Target, a HipA N-terminal domain-containing protein from Gammaproteobacteria: MGRKVNVFMFGKLAGTIEEFNDQFAFTYSDNYKGKSVSLSLPIAQKTHLSKELHPYFTGLIPEGWLKKRFSEIQKIDERDTFGLLSANGADLLGAITVLPYVREHDSAKQVINT

Starting antibody Fv: VH: QVQLQQSGPELVRPGASVKMSCKASGYTFTSFNMHWVKQRPGQALEWIGMIEPSNGVSTLNQKFRGKATLNVDKSSNTAYMQLSSLTSEDSAVYYCARLETPYSYWGQGTTLTVSS VL: DIQMTQSPASLSASVGETVTITCRASENIDNKLTWYQQKQGKSPQLLVYNADNLAEGVPSRFSGSGSGTQFSLKINSLQPEDFGGYFCQHSATVLRTFGGGTKLEVK

The two are predicted to dock like this:
């Protein structure tokens, strides 16, 4: 079983990222009515498959010395970009927050605590 | 009107390979993943896998890894599935389908018979 | 992988009766459960999506219910055209799974 997280845009659940079969998928929530998370992830396409974590999400992870610092403190391999995103998802700059997976009905409670 | 038109029936010998097609029309081919489903006579539906037409990335049910290969040709709005090393267990009807709700669309099925 | 256990495997009923078919998921799938009808020799057709939403053109005698791990399809006042196969399928993950199916036969 692969890892899974909720992705919020401006505090609204936009979708989920799933890790499976050494691949990744980002799937928009059925109830999400906002803008596309990225121009490279158009909302018109419900599910986006990729062999590695989608470059948009990889780009949300800090680089350089800060990435190394998180890797050391959190005991996550620097090459595990999904692991770093998951561990630091509450504190990302910009519109995107990444939080542990919970059912969509319960996901609103996740955002209140950030 | 959304339509998925599948290639005709196939009769092949064990050990061979077969490639079947699914031509899509009536919608933006690259906006929806294409699924493939197996159904042996009188049996349940079995999900084979899916492919994203925009980038050609596919994922398979582990049971079909090494058996099925999925591809697309965006210029002709056609999805393909190749089945290899055929055995009698591969005799079935195979469907392509667009499964995103609130609508689902299924091809008419391609019957594969693997015979001695 | 999420397994779908569908019951019963077959069901005999008369026109005018009410029947219920169930699916159980091996883990929580929220409302990501779809019901299909498949008539002999035909492709499956969508009946219910997201557990309780009727697809376009589906008669109101069909209804879906449930969430989490336990789901039902109810058919009130069976009509002759309702006999055939019924399948559930989850879409809670990218890797899909169908239930084993139910054959609804005339008594």
């Amino acid at each position: 079983m692969g890892r899974k997280v909720n992705v919020f845009m401006f505090g609204k659940l936009a979708g989920t990222i799933e890790e499976f079969n050494d691949q990744f998928a980002f799937t928009y929530s059925d109830n999400y009515k906002g803008k596309s998370v990225s121009l490279s992830l158009p909302i018109a396409q419900k599910t986006h498959l990729s062999k590695e974590l989608h470059p948009y999400f990889t780009g949300l992870i800090p680089e350089g010395w800060l990435k190394k610092r998180f890797s050391e403190i959190q005991k996550i391999d620097e090459r595990d970009t999904f692991g770093l995103l998951s561990a630091n998802g509450a504190d990302l700059l910009g519109a995107i927050t990444v939080l542990p997976y919970v059912r969509e009905h319960d996901s609103a409670k996740q955002v209140i605590n950030t | 009107q959304v339509q998925l038109q599948q290639s005709g029936p196939e009769l092949v010998r064990p050990g061979a390979s077969v490639k079947m097609s699914c031509k899509a029309s009536g919608y933006t081919f690259t906006s929806f993943n294409m699924h493939w489903v197996k159904q042996r006579p009188g049996q349940a539906l079995e999900w084979i896998g899916m492919i994203e037409p925009s980038n050609g990335v596919s994922t398979l049910n582990q049971k079909f890894r090494g058996k099925a290969t999925l591809n697309v040709d965006k210029s002709s709005n056609t999805a393909y599935m190749q089945l290899s090393s055929l055995t009698s267990e591969d005799s079935a009807v195979y469907y392509c389908a667009r499964l995103e709700t609130p609508y689902s669309y299924w091809g008419q099925g391609t019957t594969l018979t693997v015979s001695s | 992988d999420i397994q779908m256990t569908q019951s019963p495997a077959s069901l005999s009923a008369s026109v005018g009766e009410t029947v219920t078919i169930t699916c159980r998921a091996s883990e929580n799938i929220d409302n990501k459960l779809t019901w299909y009808q498949q008539k002999q020799g035909k492709s499956p057709q969508l009946l219910v999506y997201n557990a309780d939403n009727l697809a376009e053109g589906v008669p109101s005698r069909f209804s879906g219910s449930g969430s989490g791990t336990q789901f039902s399809l109810k058919i009130n006042s069976l009509q002759p055209e309702d006999f055939g196969g019924y399948f559930c399928q989850h879409s809670a993950t990218v890797l899909r799974t169908f239930g084993g199916g139910t054959k609804l036969e005339v008594k």

The site was a face of strands carrying Lys4, Glu18, Phe20, Gln23, Thr47 and Leu49, bordered by loops bearing Asp30, Gln45, Lys46, Tyr101 and Arg103. Antibody residues are prefixed H: (heavy) or L: (light) and numbered sequentially along each chain, while target residues have no prefix. All structures and binding effects here were computed, not measured. Each design was built on and compared with the best so far, called the parent.

Carrying H:Val57 to Leu, H:Thr59 to Arg and L:Asn50 to Ser, the first modeled complex appeared less stable than the parent. H:Leu57 extended its packing to Lys51, and H:Arg59 kept the hydrogen bond to Gln23 while adding a salt bridge to Asp22. L:Ser50, however, lost the hydrogen bond to Asp30. Exposed salt bridges compete with water and may repay little.

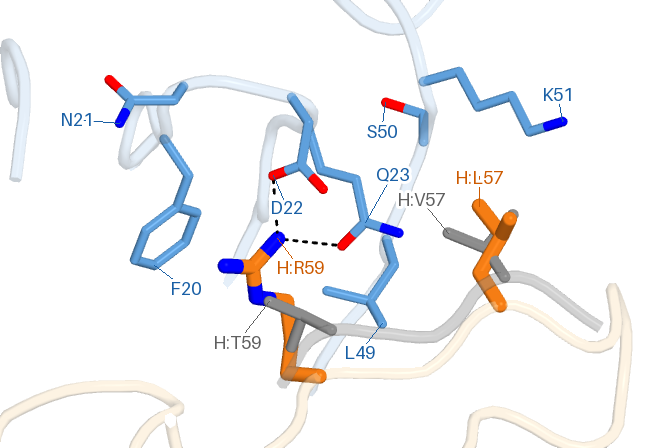
H:Thr59 to Arg and H:Val57 to Leu near Phe20, Asp22, Gln23 and Leu49, with old side chains gray, new ones orange and target residues blue. Here and below, any dashes link polar atoms that lie close in one sampled model; the text goes by what most predictions agree on, which may be fewer bonds.

H:Glu52 to Tyr, L:Asp30 to Ala and L:Ala92 to His were predicted to impair binding severely. In the parent, these positions had hydrogen-bonded to Gln45 and the Leu49 backbone, paired with Arg103, and made a backbone bond to Lys4, respectively. The new complex could not be placed reliably, leaving the cause uncertain.

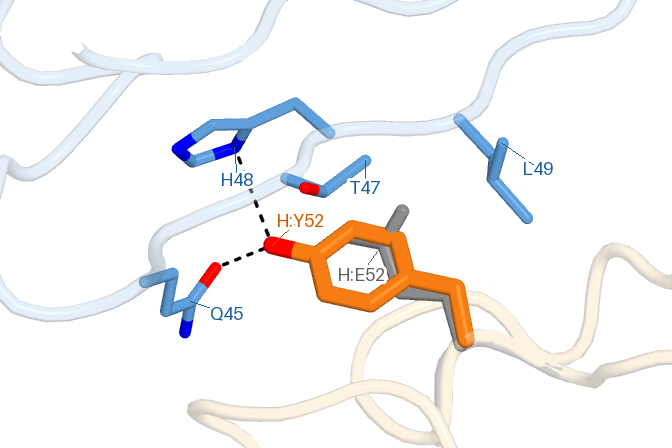
H:Glu52 to Tyr beside Gln45, His48 and Leu49.

With H:Ser31 to Arg, H:Thr59 to Lys and L:Asn28 to Asp, predicted affinity was far lower. H:Arg31 rested against Ala44 and L:Asp28 formed a salt bridge with Arg103, but H:Lys59 lost the bond to Gln23. The added heavy-chain positive charge may have been unwelcome on a face already bearing lysines.

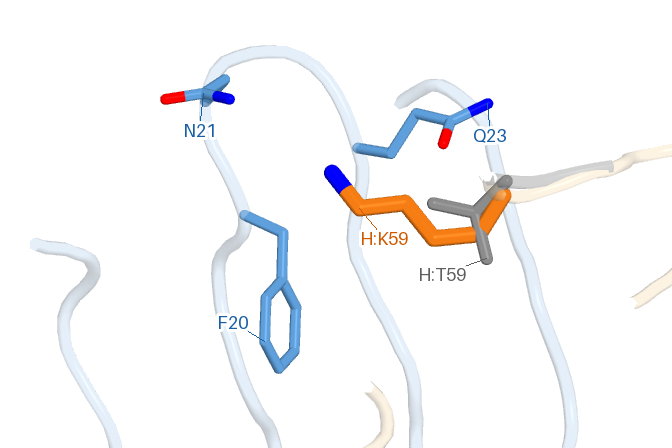
H:Thr59 to Lys beside Phe20, Asn21 and Gln23.

Carrying H:Glu52 to Asp alone, the modeled complex appeared more stable, and it became the parent. Aspartate kept the hydrogen bonds to Gln45 and the Leu49 backbone but no longer pressed against Gln45 and His48. The shorter side chain probably delivered the same carboxylate with less crowding and less flexibility to lose.

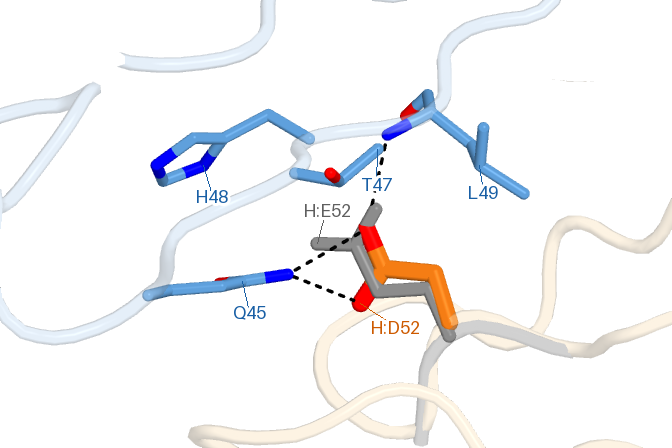
H:Glu52 to Asp beside Gln45, His48 and Leu49.

H:Asp52 to Met, L:Lys32 to Arg and L:Val94 to Ala appeared to weaken modeled binding greatly. Methionine lay against Gln45, His48 and Leu49 but could not replace the carboxylate's hydrogen bonds, and L:Ala94 gave up packing on Glu18. These losses plausibly outweighed the new salt bridge from L:Arg32 to Glu104.

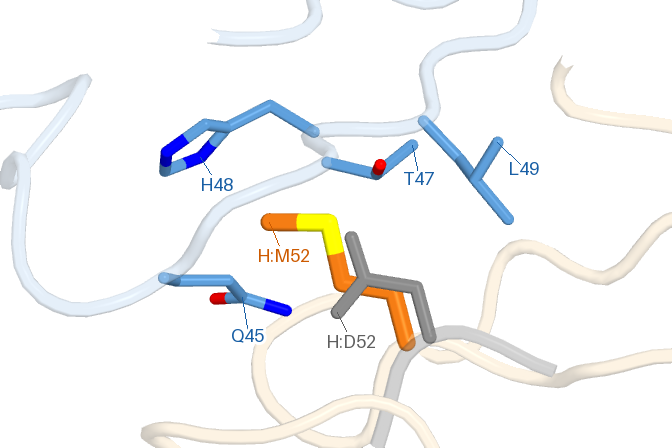
H:Asp52 to Met beside Gln45, His48 and Leu49.

Once L:Asp30 to Gln, L:Lys32 to Glu and L:Ala92 to Arg were in the sequence, expected affinity was about unchanged, so the parent stayed. The antibody shifted on the target. L:Gln30 left Arg103, L:Glu32 paired with Lys46 but sat near the like-charged Asp30, and L:Arg92 bonded to Asn6 and Thr16 instead of Lys4. Gains and losses seemed to cancel.

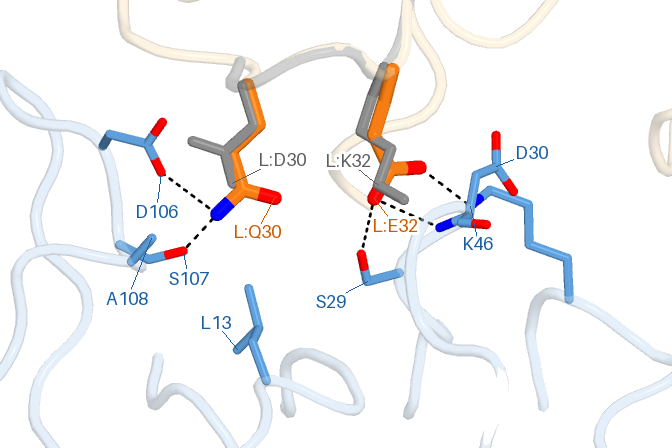
L:Lys32 to Glu and L:Asp30 to Gln near the target's Ser29, Asp30 and Lys46, with the parent laid onto the new pose.

With H:Ser31 to Gly, H:Thr59 to Ile and H:Thr101 to Tyr, the modeled complex was about as stable as the parent. H:Gly31 and H:Tyr101 had little or no target contact. H:Ile59 lost the bond to Gln23 but packed against Leu49 as well as Phe20, suggesting that hydrophobic contact could substitute for it.

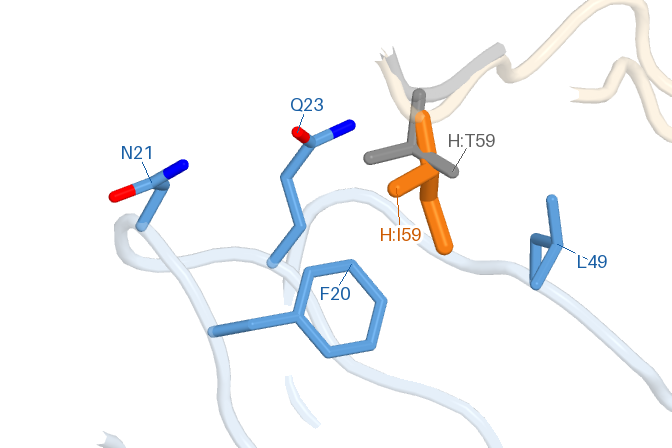
H:Thr59 to Ile beside Phe20, Gln23 and Leu49.

L:Asn31 to Asp on its own left predicted binding essentially unaffected and was not kept. Neither side chain made lasting contact with the target, so the new charge had no partner.

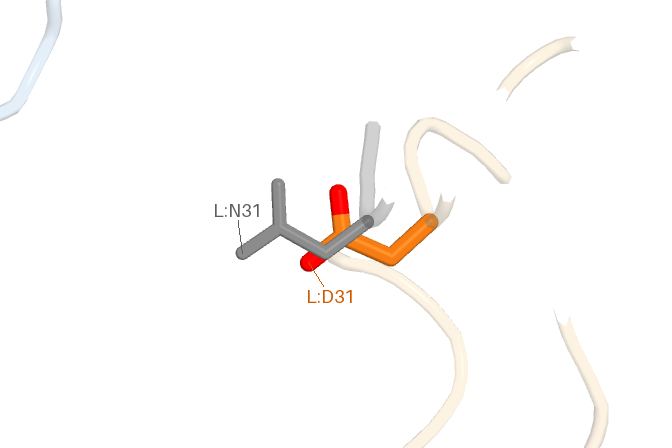
L:Asn31 to Asp, with no target residue close enough to draw.

After H:Asp52 to Tyr, L:Asn28 to Trp and L:Thr93 to Tyr, computed affinity was lower. H:Tyr52 bonded to His48 but abandoned the bonds to Gln45 and the Leu49 backbone. L:Trp28 lay against Arg103 and L:Tyr93 against Lys4 and Glu18, while L:Asp30 lost its packing on Arg103 and approached the negative Glu104. Aromatic bulk apparently did not compensate for the disturbed polar contacts.

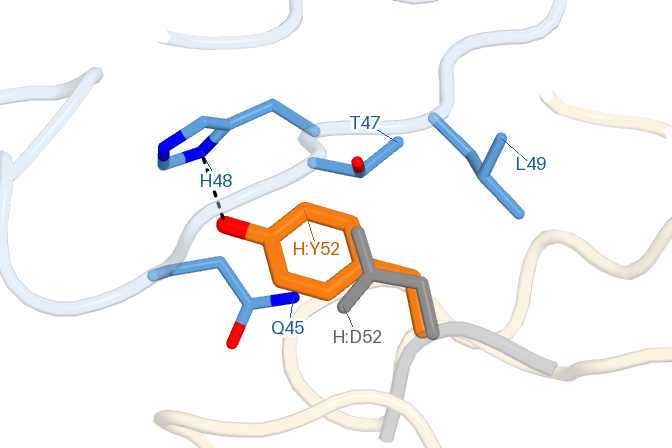
H:Asp52 to Tyr beside Gln45, His48 and Leu49.

Carrying H:Asn33 to Leu, L:Asp30 to Gln and L:Asn31 to Asp, the modeled complex appeared more stable and became the parent. H:Leu33 exchanged a hydrogen bond to the Thr47 backbone for packing against Thr47 and Leu49. L:Gln30 traded its salt bridge with Arg103 for a hydrogen bond to Tyr101, and L:Asp31 still had no partner. H:Met50 also reached Phe20, and L:Val94 reached Ala25. Fuller burial of this hydrophobic patch may have helped, though the mutations could not be credited separately.

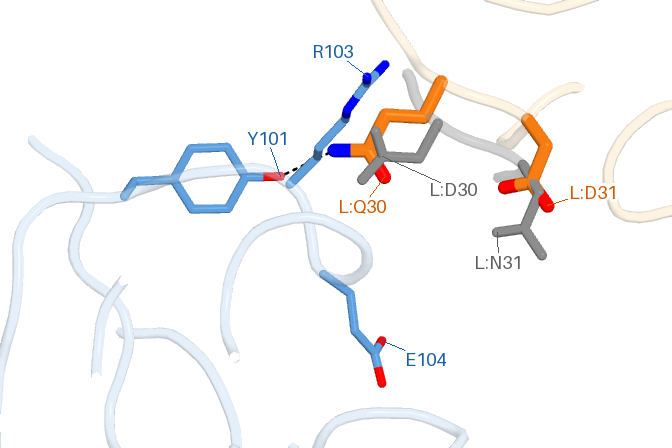
L:Asp30 to Gln and L:Asn31 to Asp near Tyr101, Arg103 and Glu104.

H:Leu33 to Val, L:Thr93 to Asn and L:Leu95 to Asp were predicted to impair binding. L:Asn93 gained contact with Met1 and Glu18, but the shorter H:Val33 no longer reached Leu49, and the recent packing by H:Met50 and L:Val94 disappeared. L:Asp95 put a negative charge against Phe20 and near Glu18, probably a poor match for either.

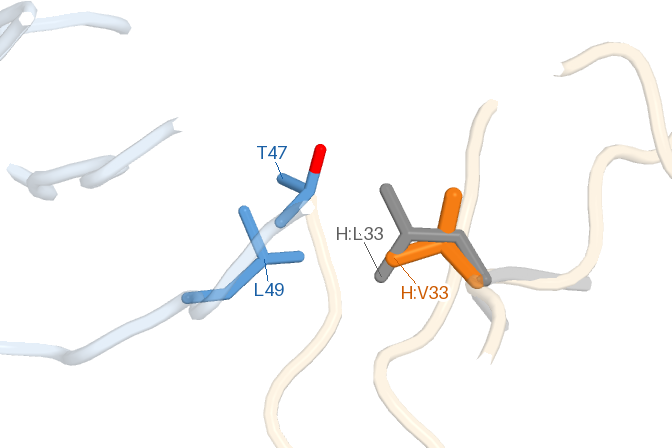
H:Leu33 to Val beside Thr47 and Leu49.

With H:Thr30 to Arg, L:Val94 to Leu and L:Leu95 to Val, expected affinity was lower. H:Arg30 only grazed Gln45, as threonine had. L:Val95 still touched Phe20, but L:Leu94 lost both its packing and its backbone hydrogen bond with Glu18, and H:Met50 left Phe20. Shape seemed to matter here as well as hydrophobicity.

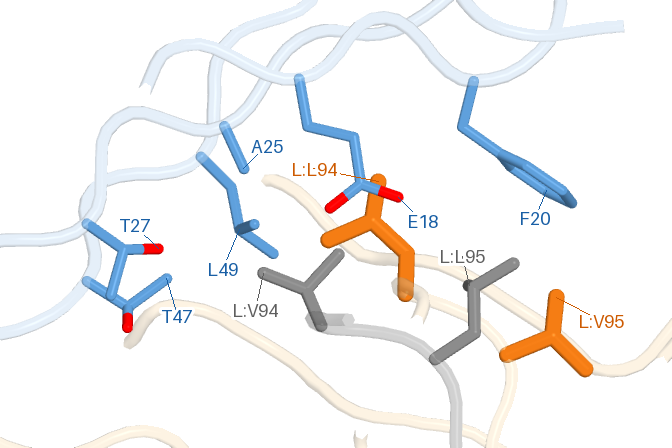
L:Val94 to Leu and L:Leu95 to Val near Glu18, Phe20 and Ala25.

Carrying H:Ser58 to Arg, L:Lys32 to Tyr and L:Asn50 to Asp, the modeled complex appeared about as stable as the parent, which was retained. H:58 bonded to Gln23 through its backbone, which arginine preserved. By this stage the two light-chain positions had little or no target contact, and their replacements made none that persisted.

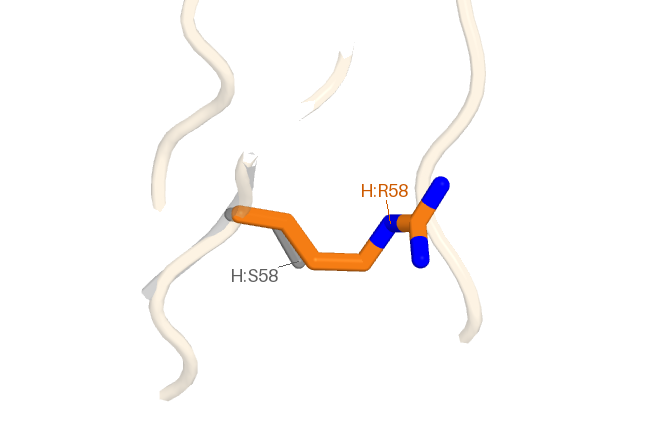
H:Ser58 to Arg, with no target residue close enough to draw.

H:Leu33 to Phe, H:Ser58 to Leu and L:Asn50 to Arg were predicted to impair binding severely. No dependable binding arrangement emerged. Phenylalanine may have been too large for the space leucine filled beside Thr47 and Leu49, but there were no reliable contacts to confirm this.

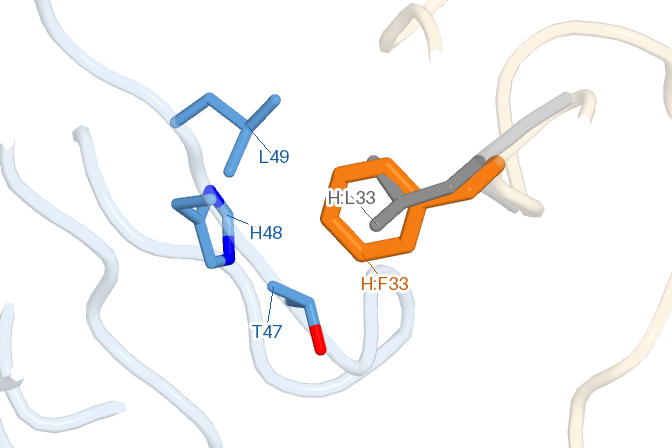
H:Leu33 to Phe near Thr47, His48 and Leu49, with the variant laid onto the parent's pose.

Once H:Pro53 to Thr, L:Lys32 to Glu and L:Ala92 to Arg were in the sequence, predicted affinity was higher, and the mutations were kept. H:53 stayed out of contact. L:Glu32 formed a salt bridge with Arg103 and a hydrogen bond to Tyr101, which L:Gln30 relinquished, and the previously idle L:Asp31 also paired with Arg103. L:Arg92 packed on Tyr101 and kept the backbone bond to Lys4 despite their like charges. The same two light-chain mutations had appeared in an earlier design with a shifted pose and no net gain, so their value probably depended on context.

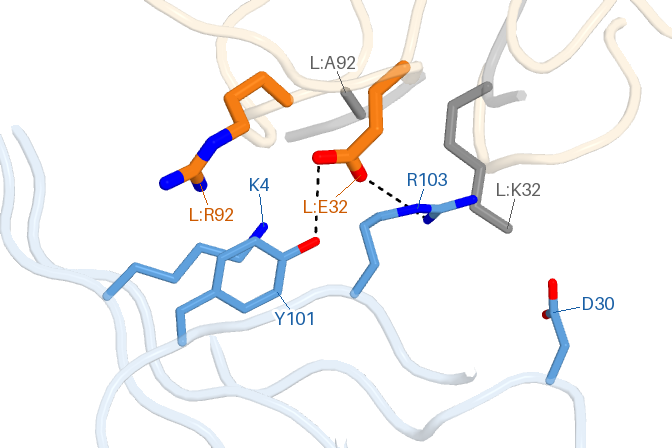
L:Ala92 to Arg and L:Lys32 to Glu near the target's Lys4, Asp30, Tyr101 and Arg103.

This last design was the best overall, predicted to bind far better than the start: VH: QVQLQQSGPELVRPGASVKMSCKASGYTFTSFLMHWVKQRPGQALEWIGMIDTSNGVSTLNQKFRGKATLNVDKSSNTAYMQLSSLTSEDSAVYYCARLETPYSYWGQGTTLTVSS VL: DIQMTQSPASLSASVGETVTITCRASENIQDELTWYQQKQGKSPQLLVYNADNLAEGVPSRFSGSGSGTQFSLKINSLQPEDFGGYFCQHSRTVLRTFGGGTKLEVK

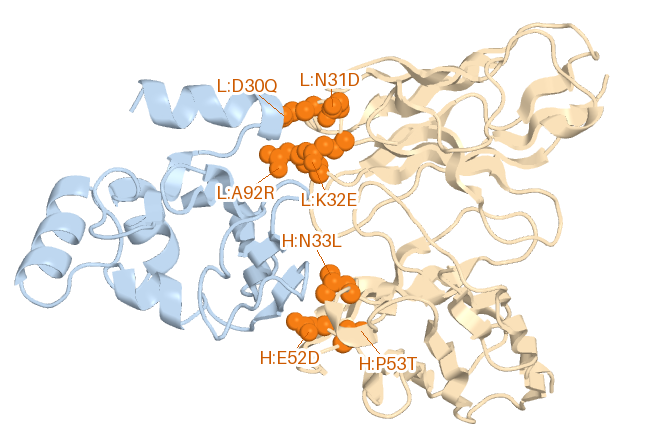
The final complex, with the target pale blue, the antibody pale orange and side chains that differ from the start as orange spheres.

Against this target, the predictions favored covering Phe20, Thr47 and Leu49 with well-fitted hydrophobic side chains: H:Leu33, H:Met50, H:Val57, L:Val94 and L:Leu95. They favored a short carboxylate at H:52 for Gln45 and the Leu49 backbone, the only improvement isolated by a single mutation. Around Arg103 and Tyr101 they favored acidic residues at L:31 and L:32, flanked by L:Gln30 and L:Arg92, with backbone bonds to Lys4, Glu18 and Gln23 preserved. The changes to avoid, each seen only alongside other mutations, were bulky residues at H:52, positive charge at H:59, an acid at L:95, and either shrinking or enlarging H:Leu33 or L:Val94.